Q: The target is a DUF3572 domain-containing protein from Minwuia sp.: MRDERPTIMALNAVQHIAADEHLLSAFVQQAGVTPAEVRDRIMEPEFQAGVMDFIMGDEQLALDFCAAFGHPPESLKAVRRALPGAGTEYY

The starting binder is a nanobody: QVQLVEYGGGSVQAGGYLRLSCVASGSLLAGLGMGWYRQAPGKERELVASITVQNKQIYADSVKGRFTISRDNAKNTVYLQMNSLKPEDTAVYYCAAELPFFGLPLYWGQGTQVTVSS

Backbone model:
Amino acid sequence: MRDERPTIMALNAVQHIAADEHLLSAFVQQAGVTPAEVRDRIMEPEFQAGVMDFIMGDEQLALDFCAAFGHPPESLKAVRRALPGAGTEYY
Amino acid sequence: QVQLVEYGGGSVQAGGYLRLSCVASGSLLAGLGMGWYRQAPGKERELVASITVQNKQIYADSVKGRFTISRDNAKNTVYLQMNSLKPEDTAVYYCAAELPFFGLPLYWGQGTQVTVSS
Repeated sequence: MRDERPTIMALNAVQHIAADEHLLSAFVQQAGVTPAEVRDRIMEPEFQAGVMDFIMGDEQLALDFCAAFGHPPESLKAVRRALPGAGTEYY
Repeated sequence: QVQLVEYGGGSVQAGGYLRLSCVASGSLLAGLGMGWYRQAPGKERELVASITVQNKQIYADSVKGRFTISRDNAKNTVYLQMNSLKPEDTAVYYCAAELPFFGLPLYWGQGTQVTVSS
């Protein structure tokens, strides 16, 4: 019943971020977390929203992520809307 | 939210083979890497083989060339083909679902015993 696409995409996103040392540093600094805290919190919808915001905050990053994991770029907004705190800018 | 069940353990003679399978319940498997770990009595649990979401295979040096990890996403199943088994491969083998680079696995199976006699 529950749509798991946002969770799966967030899981893909943290793995994409971790594969690039620069991206990981920027994410950790922005979110104020350690890598161990990422593991502990990744199943929280609010945390997933923050991960997707990081990815979607840079157009080239978002496109690179989608290409790497085979996601249609147009699906990013739909996934973000399914997560907490989306606001109207994603509708 | 992910449950993992291992199958295929047992006893074999040195030089033999076994194939382990791990069946996952839930749809999150597409978002997680999968791994096989083992723990011999009195030792720490160690990575044996891992396969990432993008199908990159990673092996412990002690099993390279003898073990092969693979996955069938349609069946939510991960396999470990174990050839040329040695007594030192004797351990409980655990399936795990994980995020590479982020520490220990998120989910573990209950384990299956593999015993290799000389």

Where do they meet?

A: On a mostly helical surface. With both chains numbered sequentially, the binder's CDR1 lies along target E4, T7, L11 and Q15, and CDR2 meets target A68 and F69. CDR3 covers target L11, V14, Q15, A18, P35 and V38, and its backbone hydrogen-bonds to target R39. All structures and binding effects here are computed predictions, not measurements.

Q: Is P100→G, in the binder's CDR3, likely to make it stickier?

A: No, likely less sticky. P100 only grazes target Q15, yet with glycine the complex has no reliable predicted arrangement. Glycine may leave the loop too flexible. The parent sequence, meaning the best design so far, stays unchanged.

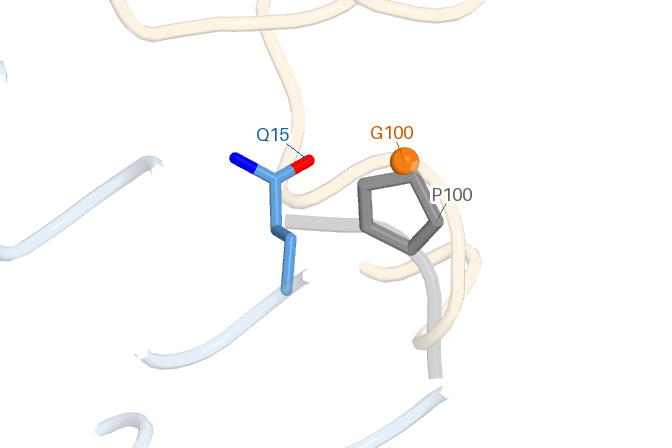
P100→G near target Q15, with the old side chain gray, the new one orange and target residues blue. In every panel, a dashed line is a polar contact in that particular model; some don't hold up in repeat predictions, and the text doesn't count them.

Q: Is the P100→E variant predicted to be the better binder?

A: Yes, predicted better. Where proline hardly reached target Q15, E100 rests against it and hydrogen-bonds to it through its own backbone. Binder F101 gains target A19 and binder F102 gains a backbone bond to target R39, though binder L99 loses target L11. Glutamate may let the loop settle closer without glycine's looseness. E100 joins the parent sequence.

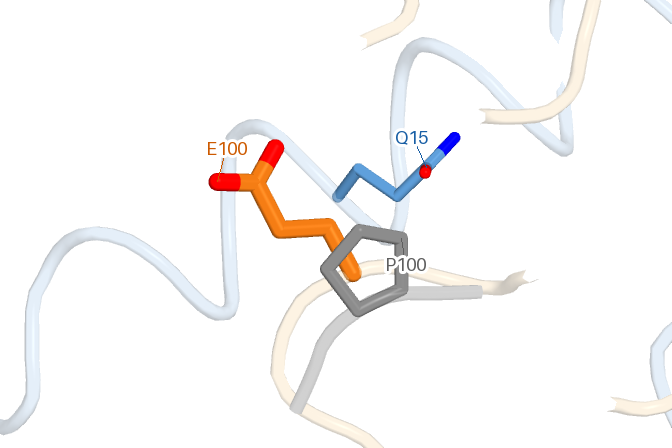
P100→E beside target Q15.

Q: Is F102→Y, also in CDR3, expected to weaken binding?

A: No, predicted binding looks unaffected. Both rings sit against target V14, A18, P35, V38 and R39. Tyrosine adds a hydrogen bond to the target's V14 backbone but loses target L24. The new bond may only repay the cost of taking a hydroxyl out of water. The parent keeps F102.

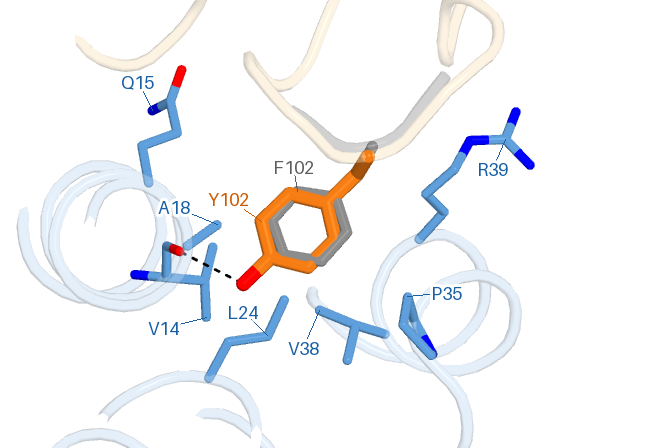
F102→Y among target V14, A18, L24, P35, V38 and R39.

Q: How does the neighbouring F101→V variant stack up against the parent on predicted binding?

A: Far behind it. F101 covers target A18 and A19, whereas valine reaches only A18. Binder S27 and L28 also lose target E4, despite some new CDR3 contacts with target L11 and R39. Alanines offer a low, nonpolar surface that a broad ring probably covers better. F101 stays.

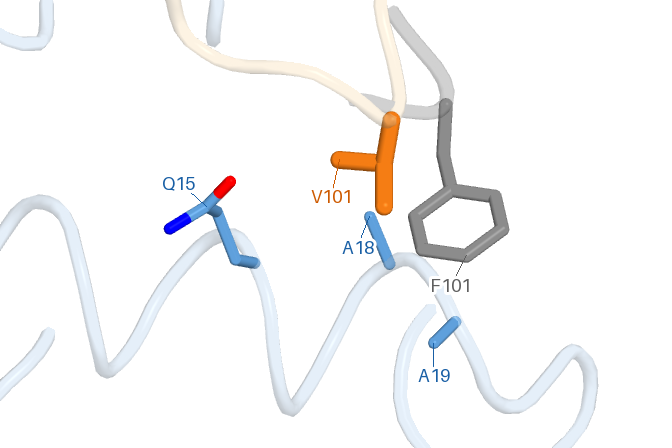
F101→V near target Q15, A18 and A19.

Q: Categorise the predicted effect of L104→R in CDR3: affinity-enhancing, affinity-reducing or affinity-neutral.

A: Affinity-neutral, as modelled. Leucine and arginine both hydrogen-bond to target R39 through the backbone, which may explain why the side chain matters little in this parent. L104 is retained.

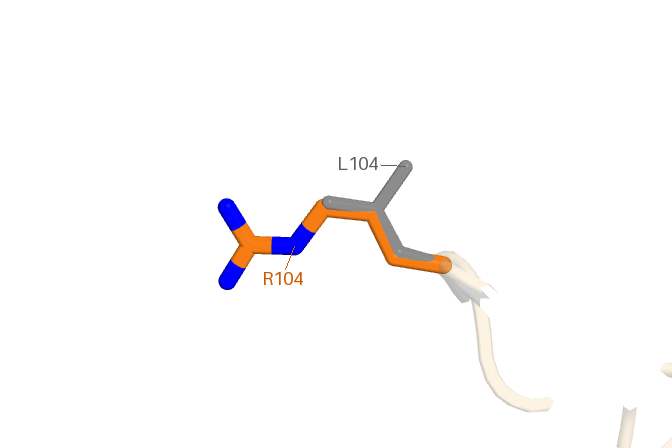
L104→R, with no target residue close enough to be drawn.

Q: Is G26→D + L106→P + Y107→F likely to make the binder stickier?

A: No, likely much less sticky, and no dependable pose emerges. In the parent, CDR1's G26 skims target E4, while in CDR3, L106 leans on target R39 and Y107 skims target M43. Aspartate could repel E4, or proline could distort the loop, but the effects can't be separated. None is kept.

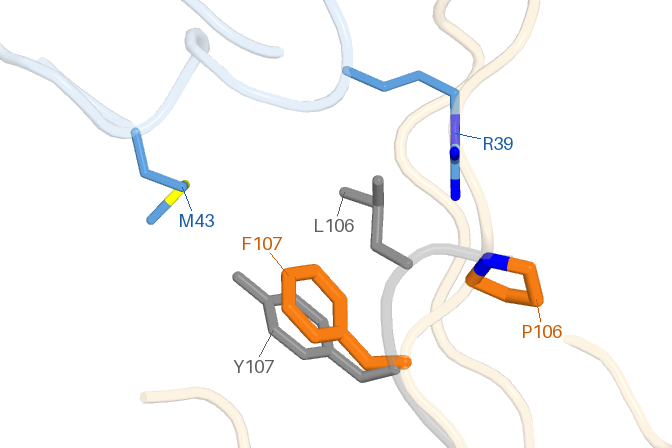
L106→P + Y107→F laid onto the parent's pose, near target R39 and M43.

Q: Is the G33→L variant, in CDR1, predicted to be the better binder?

A: Yes, predicted better. Leucine, like glycine, scarcely meets target Q15, so direct contact doesn't explain the gain. Elsewhere, binder L28 picks up target I8 and binder F102 loses target P35. Leucine might steady the binder's own loops. L33 enters the parent sequence.

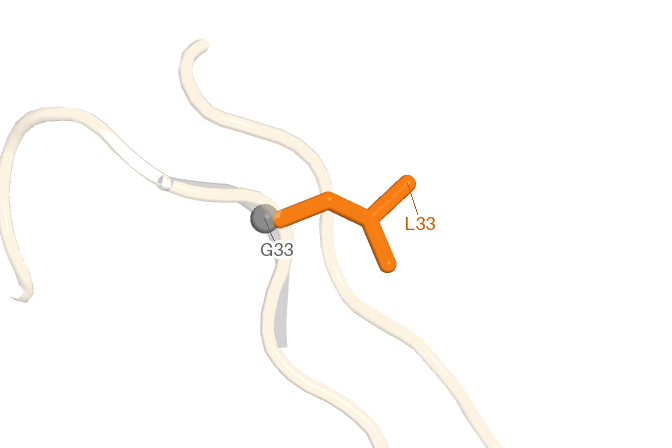
G33→L, with no target residue near enough to appear.

Q: Is L32→R, next door, expected to weaken binding?

A: Yes, severely in the prediction. Binder L32 lies against target L11, and with arginine the complex has no convincing placement. A charged group is probably a poor partner for that hydrophobic side chain. The replacement is dropped.

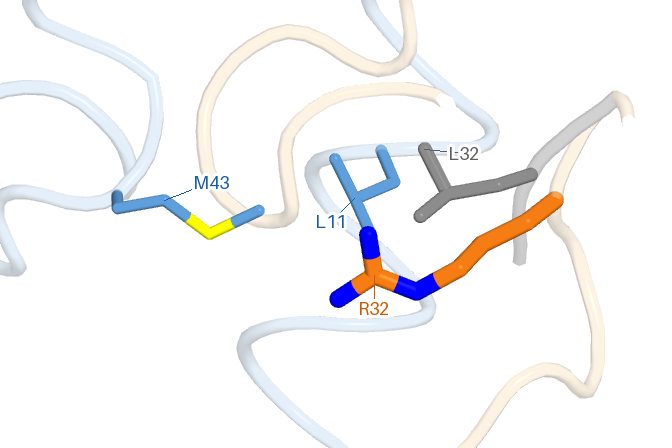
L32→R overlaid on the parent's pose, near target L11 and M43.

Q: How does L104→Y + L106→I + Y107→N, all in CDR3, compare with the parent on predicted binding?

A: Far behind it. Y104 rests on target R39 but lacks the backbone bond L104 made there. I106 still meets R39, while N107 gives up the contact Y107 has with target M43 in this parent. Binder F102 regains target P35, and binder L28 loses target I8. The lost bond and M43 contact may both matter, but no one replacement can be blamed. The parent stands.

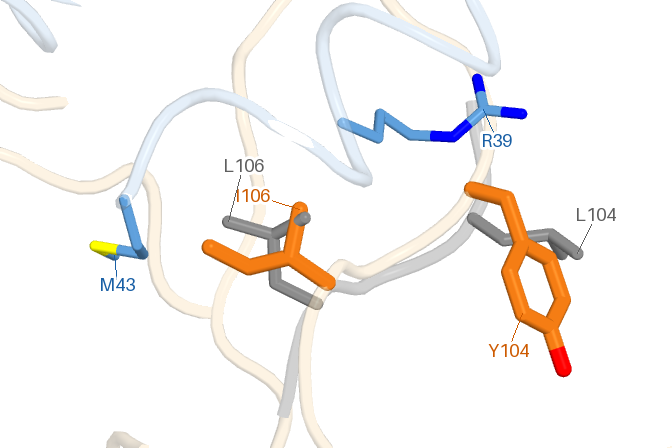
L104→Y + L106→I near target R39 and M43.

Q: How would you categorise the predicted effect on affinity of L32→F + Q57→T + F102→Y?

A: Affinity-enhancing, as computed. F32 keeps a hydrophobic side chain on target L11. Position 57, in CDR2, has no lasting target contact before or after. Y102 again bonds to the target's V14 backbone, and it trades target L24 for P35. Binder S27 loses its hydrogen bonds to target E4, and binder Y107 leaves target M43. F102→Y alone was level in an earlier parent, so the credit belongs to the set. All three join the parent sequence.

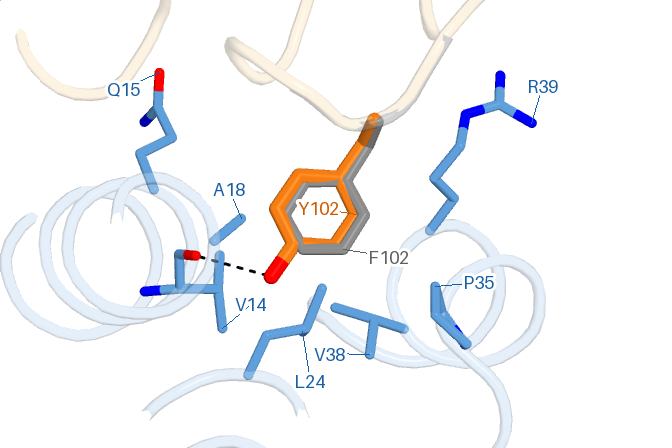
F102→Y with target V14, Q15, A18, P35, V38 and R39.

Q: In this parent, is L104→R likely to make the binder stickier?

A: No, likely far less sticky. L104 has its backbone bond to target R39, but the arginine variant finds no trustworthy pose. Repulsion from R39 is conceivable, yet the same replacement was neutral earlier, and the contacts don't explain the difference. Tolerance evidently depends on the surrounding sequence. L104 stays.

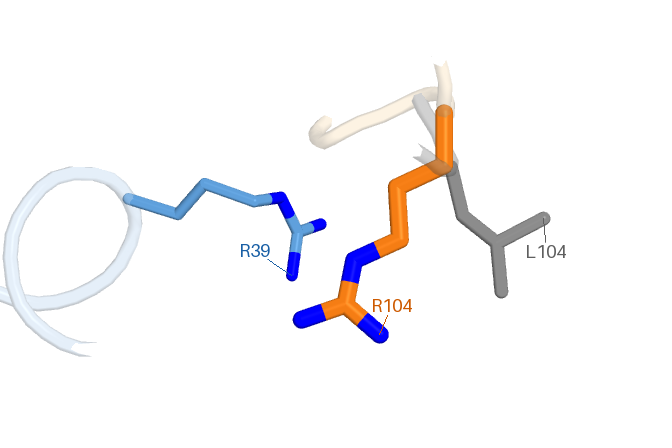
L104→R superimposed on the parent's pose, beside target R39.

Q: Is the L33→I + F101→N + L104→F variant predicted to be the better binder?

A: No, predicted much worse. I33 remains at the fringe of target Q15, and F104 keeps the backbone bond to target R39. N101, however, loses the ring's hold on target A18 and A19. Binder E100 also leaves Q15, and binder Y102 loses its bond to target V14. Losing the ring is a plausible cause, given F101→V, though it isn't isolated here. None is carried forward.

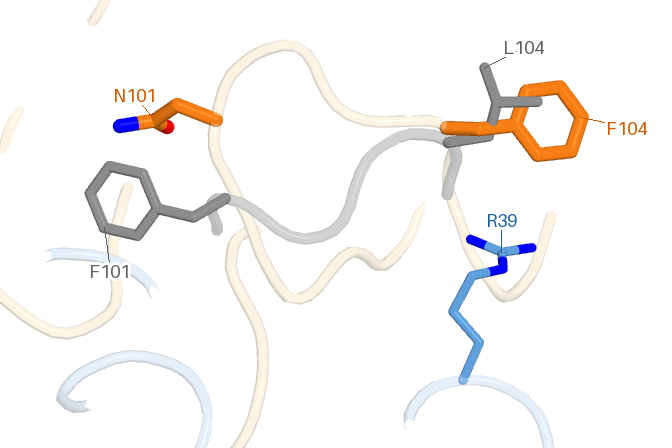
F101→N + L104→F near target R39, with the old binder laid onto the new pose.

Q: Is L106→V expected to weaken binding?

A: Yes, predicted binding drops sharply. Binder L106 lies against target R39, which the shorter valine hardly reaches. Binder L99 and Y102 both lose target V14, including the tyrosine's hydrogen bond. Leucine's reach may help seat the whole of CDR3, so even a conservative trim can be costly. L106 remains.

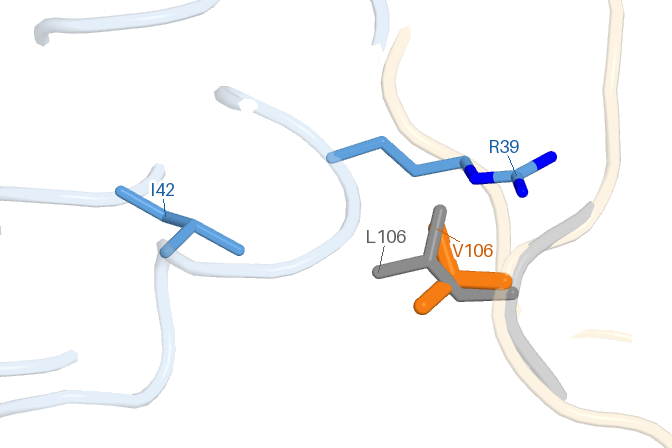
L106→V near target R39 and I42.

Q: How does F101→V stack up against the current parent on predicted binding?

A: Far behind it, as with the earlier parent. Valine again keeps target A18 and loses A19. This time binder L99 also leaves target V14, and binder Y102 loses its bond to that residue's backbone. The repeat suggests that the ring supports its neighbours as well as covering the alanines. F101 is kept.

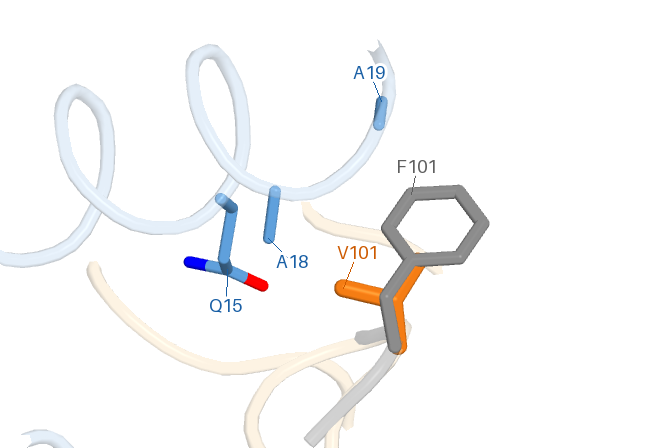
F101→V alongside target Q15, A18 and A19.

Q: Which predicted affinity category fits L99→T, in CDR3?

A: Strongly affinity-reducing, as modelled. Binder L99 nestles against target L11, V14 and Q15, and with threonine the pose becomes uncertain. A shorter, more polar side chain probably can't fill this largely hydrophobic spot. The parent keeps L99.

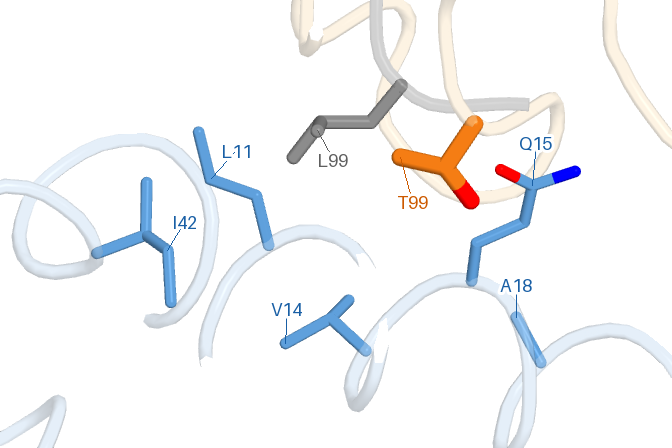
L99→T among target L11, V14, Q15, A18 and I42.

Q: Is L29→F, in CDR1, likely to make the binder stickier?

A: No, likely much less sticky, although neither residue holds a steady contact with the target. Binder S27 gains target E4 and binder L33 gains target Q15, but binder L99 moves from target V14 and Q15 toward R39, and binder E100 loses its backbone bond to Q15. The larger ring may reshape CDR1 and displace CDR3 indirectly. L29 stays.

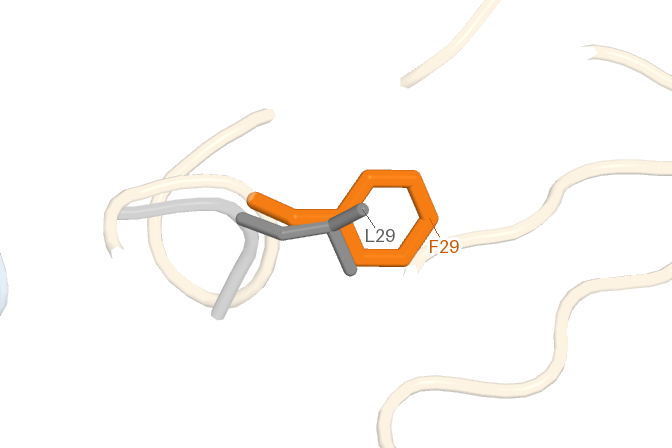
L29→F, with no target residue within drawing range.

Q: Which design comes out best overall?

A: The one carrying L32→F + G33→L + Q57→T + P100→E + F102→Y. It has a confidently modelled interface and is predicted to bind far better than the start: QVQLVEYGGGSVQAGGYLRLSCVASGSLLAGFLMGWYRQAPGKERELVASITVQNKTIYADSVKGRFTISRDNAKNTVYLQMNSLKPEDTAVYYCAAELEFYGLPLYWGQGTQVTVSS

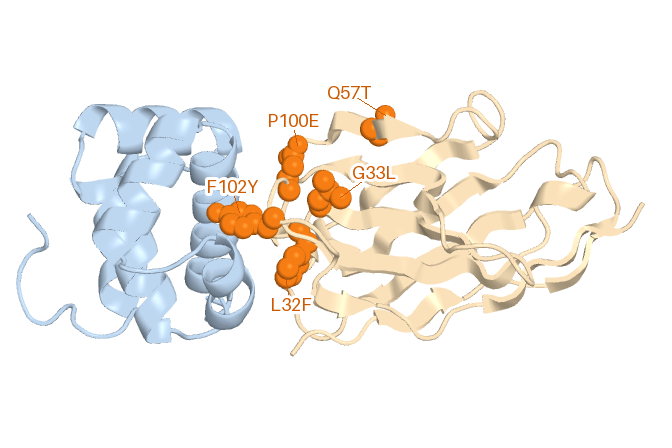
The final complex, with the target pale blue, the binder pale orange and side chains that differ from the start as orange spheres.

Q: What does this target want from a binder?

A: The predictions favor a CDR3 that lays sizeable hydrophobic side chains on the helices: leucine at binder 99 for target L11 and V14, phenylalanine at 101 for target A18 and A19, an aromatic ring at 102 between target V14 and V38, and leucine at 106 against target R39. The binder's backbone supplies hydrogen bonds, from G31 and E100 to target Q15, and from Y102, L104 and P105 to target R39. Glutamate is the preferred residue tried at 100.

In CDR1, they favor leucine or phenylalanine at 32 over target L11, and leucine rather than glycine at 33. Binder V53 and Q54 sit on target F69, but no variant tests their importance.

They disfavor smaller side chains at binder 99, 101 and 106, glycine at 100, arginine at 32 and phenylalanine at 29. Arginine at 104 is a risk too: neutral in one parent, it is predicted to be very damaging in another.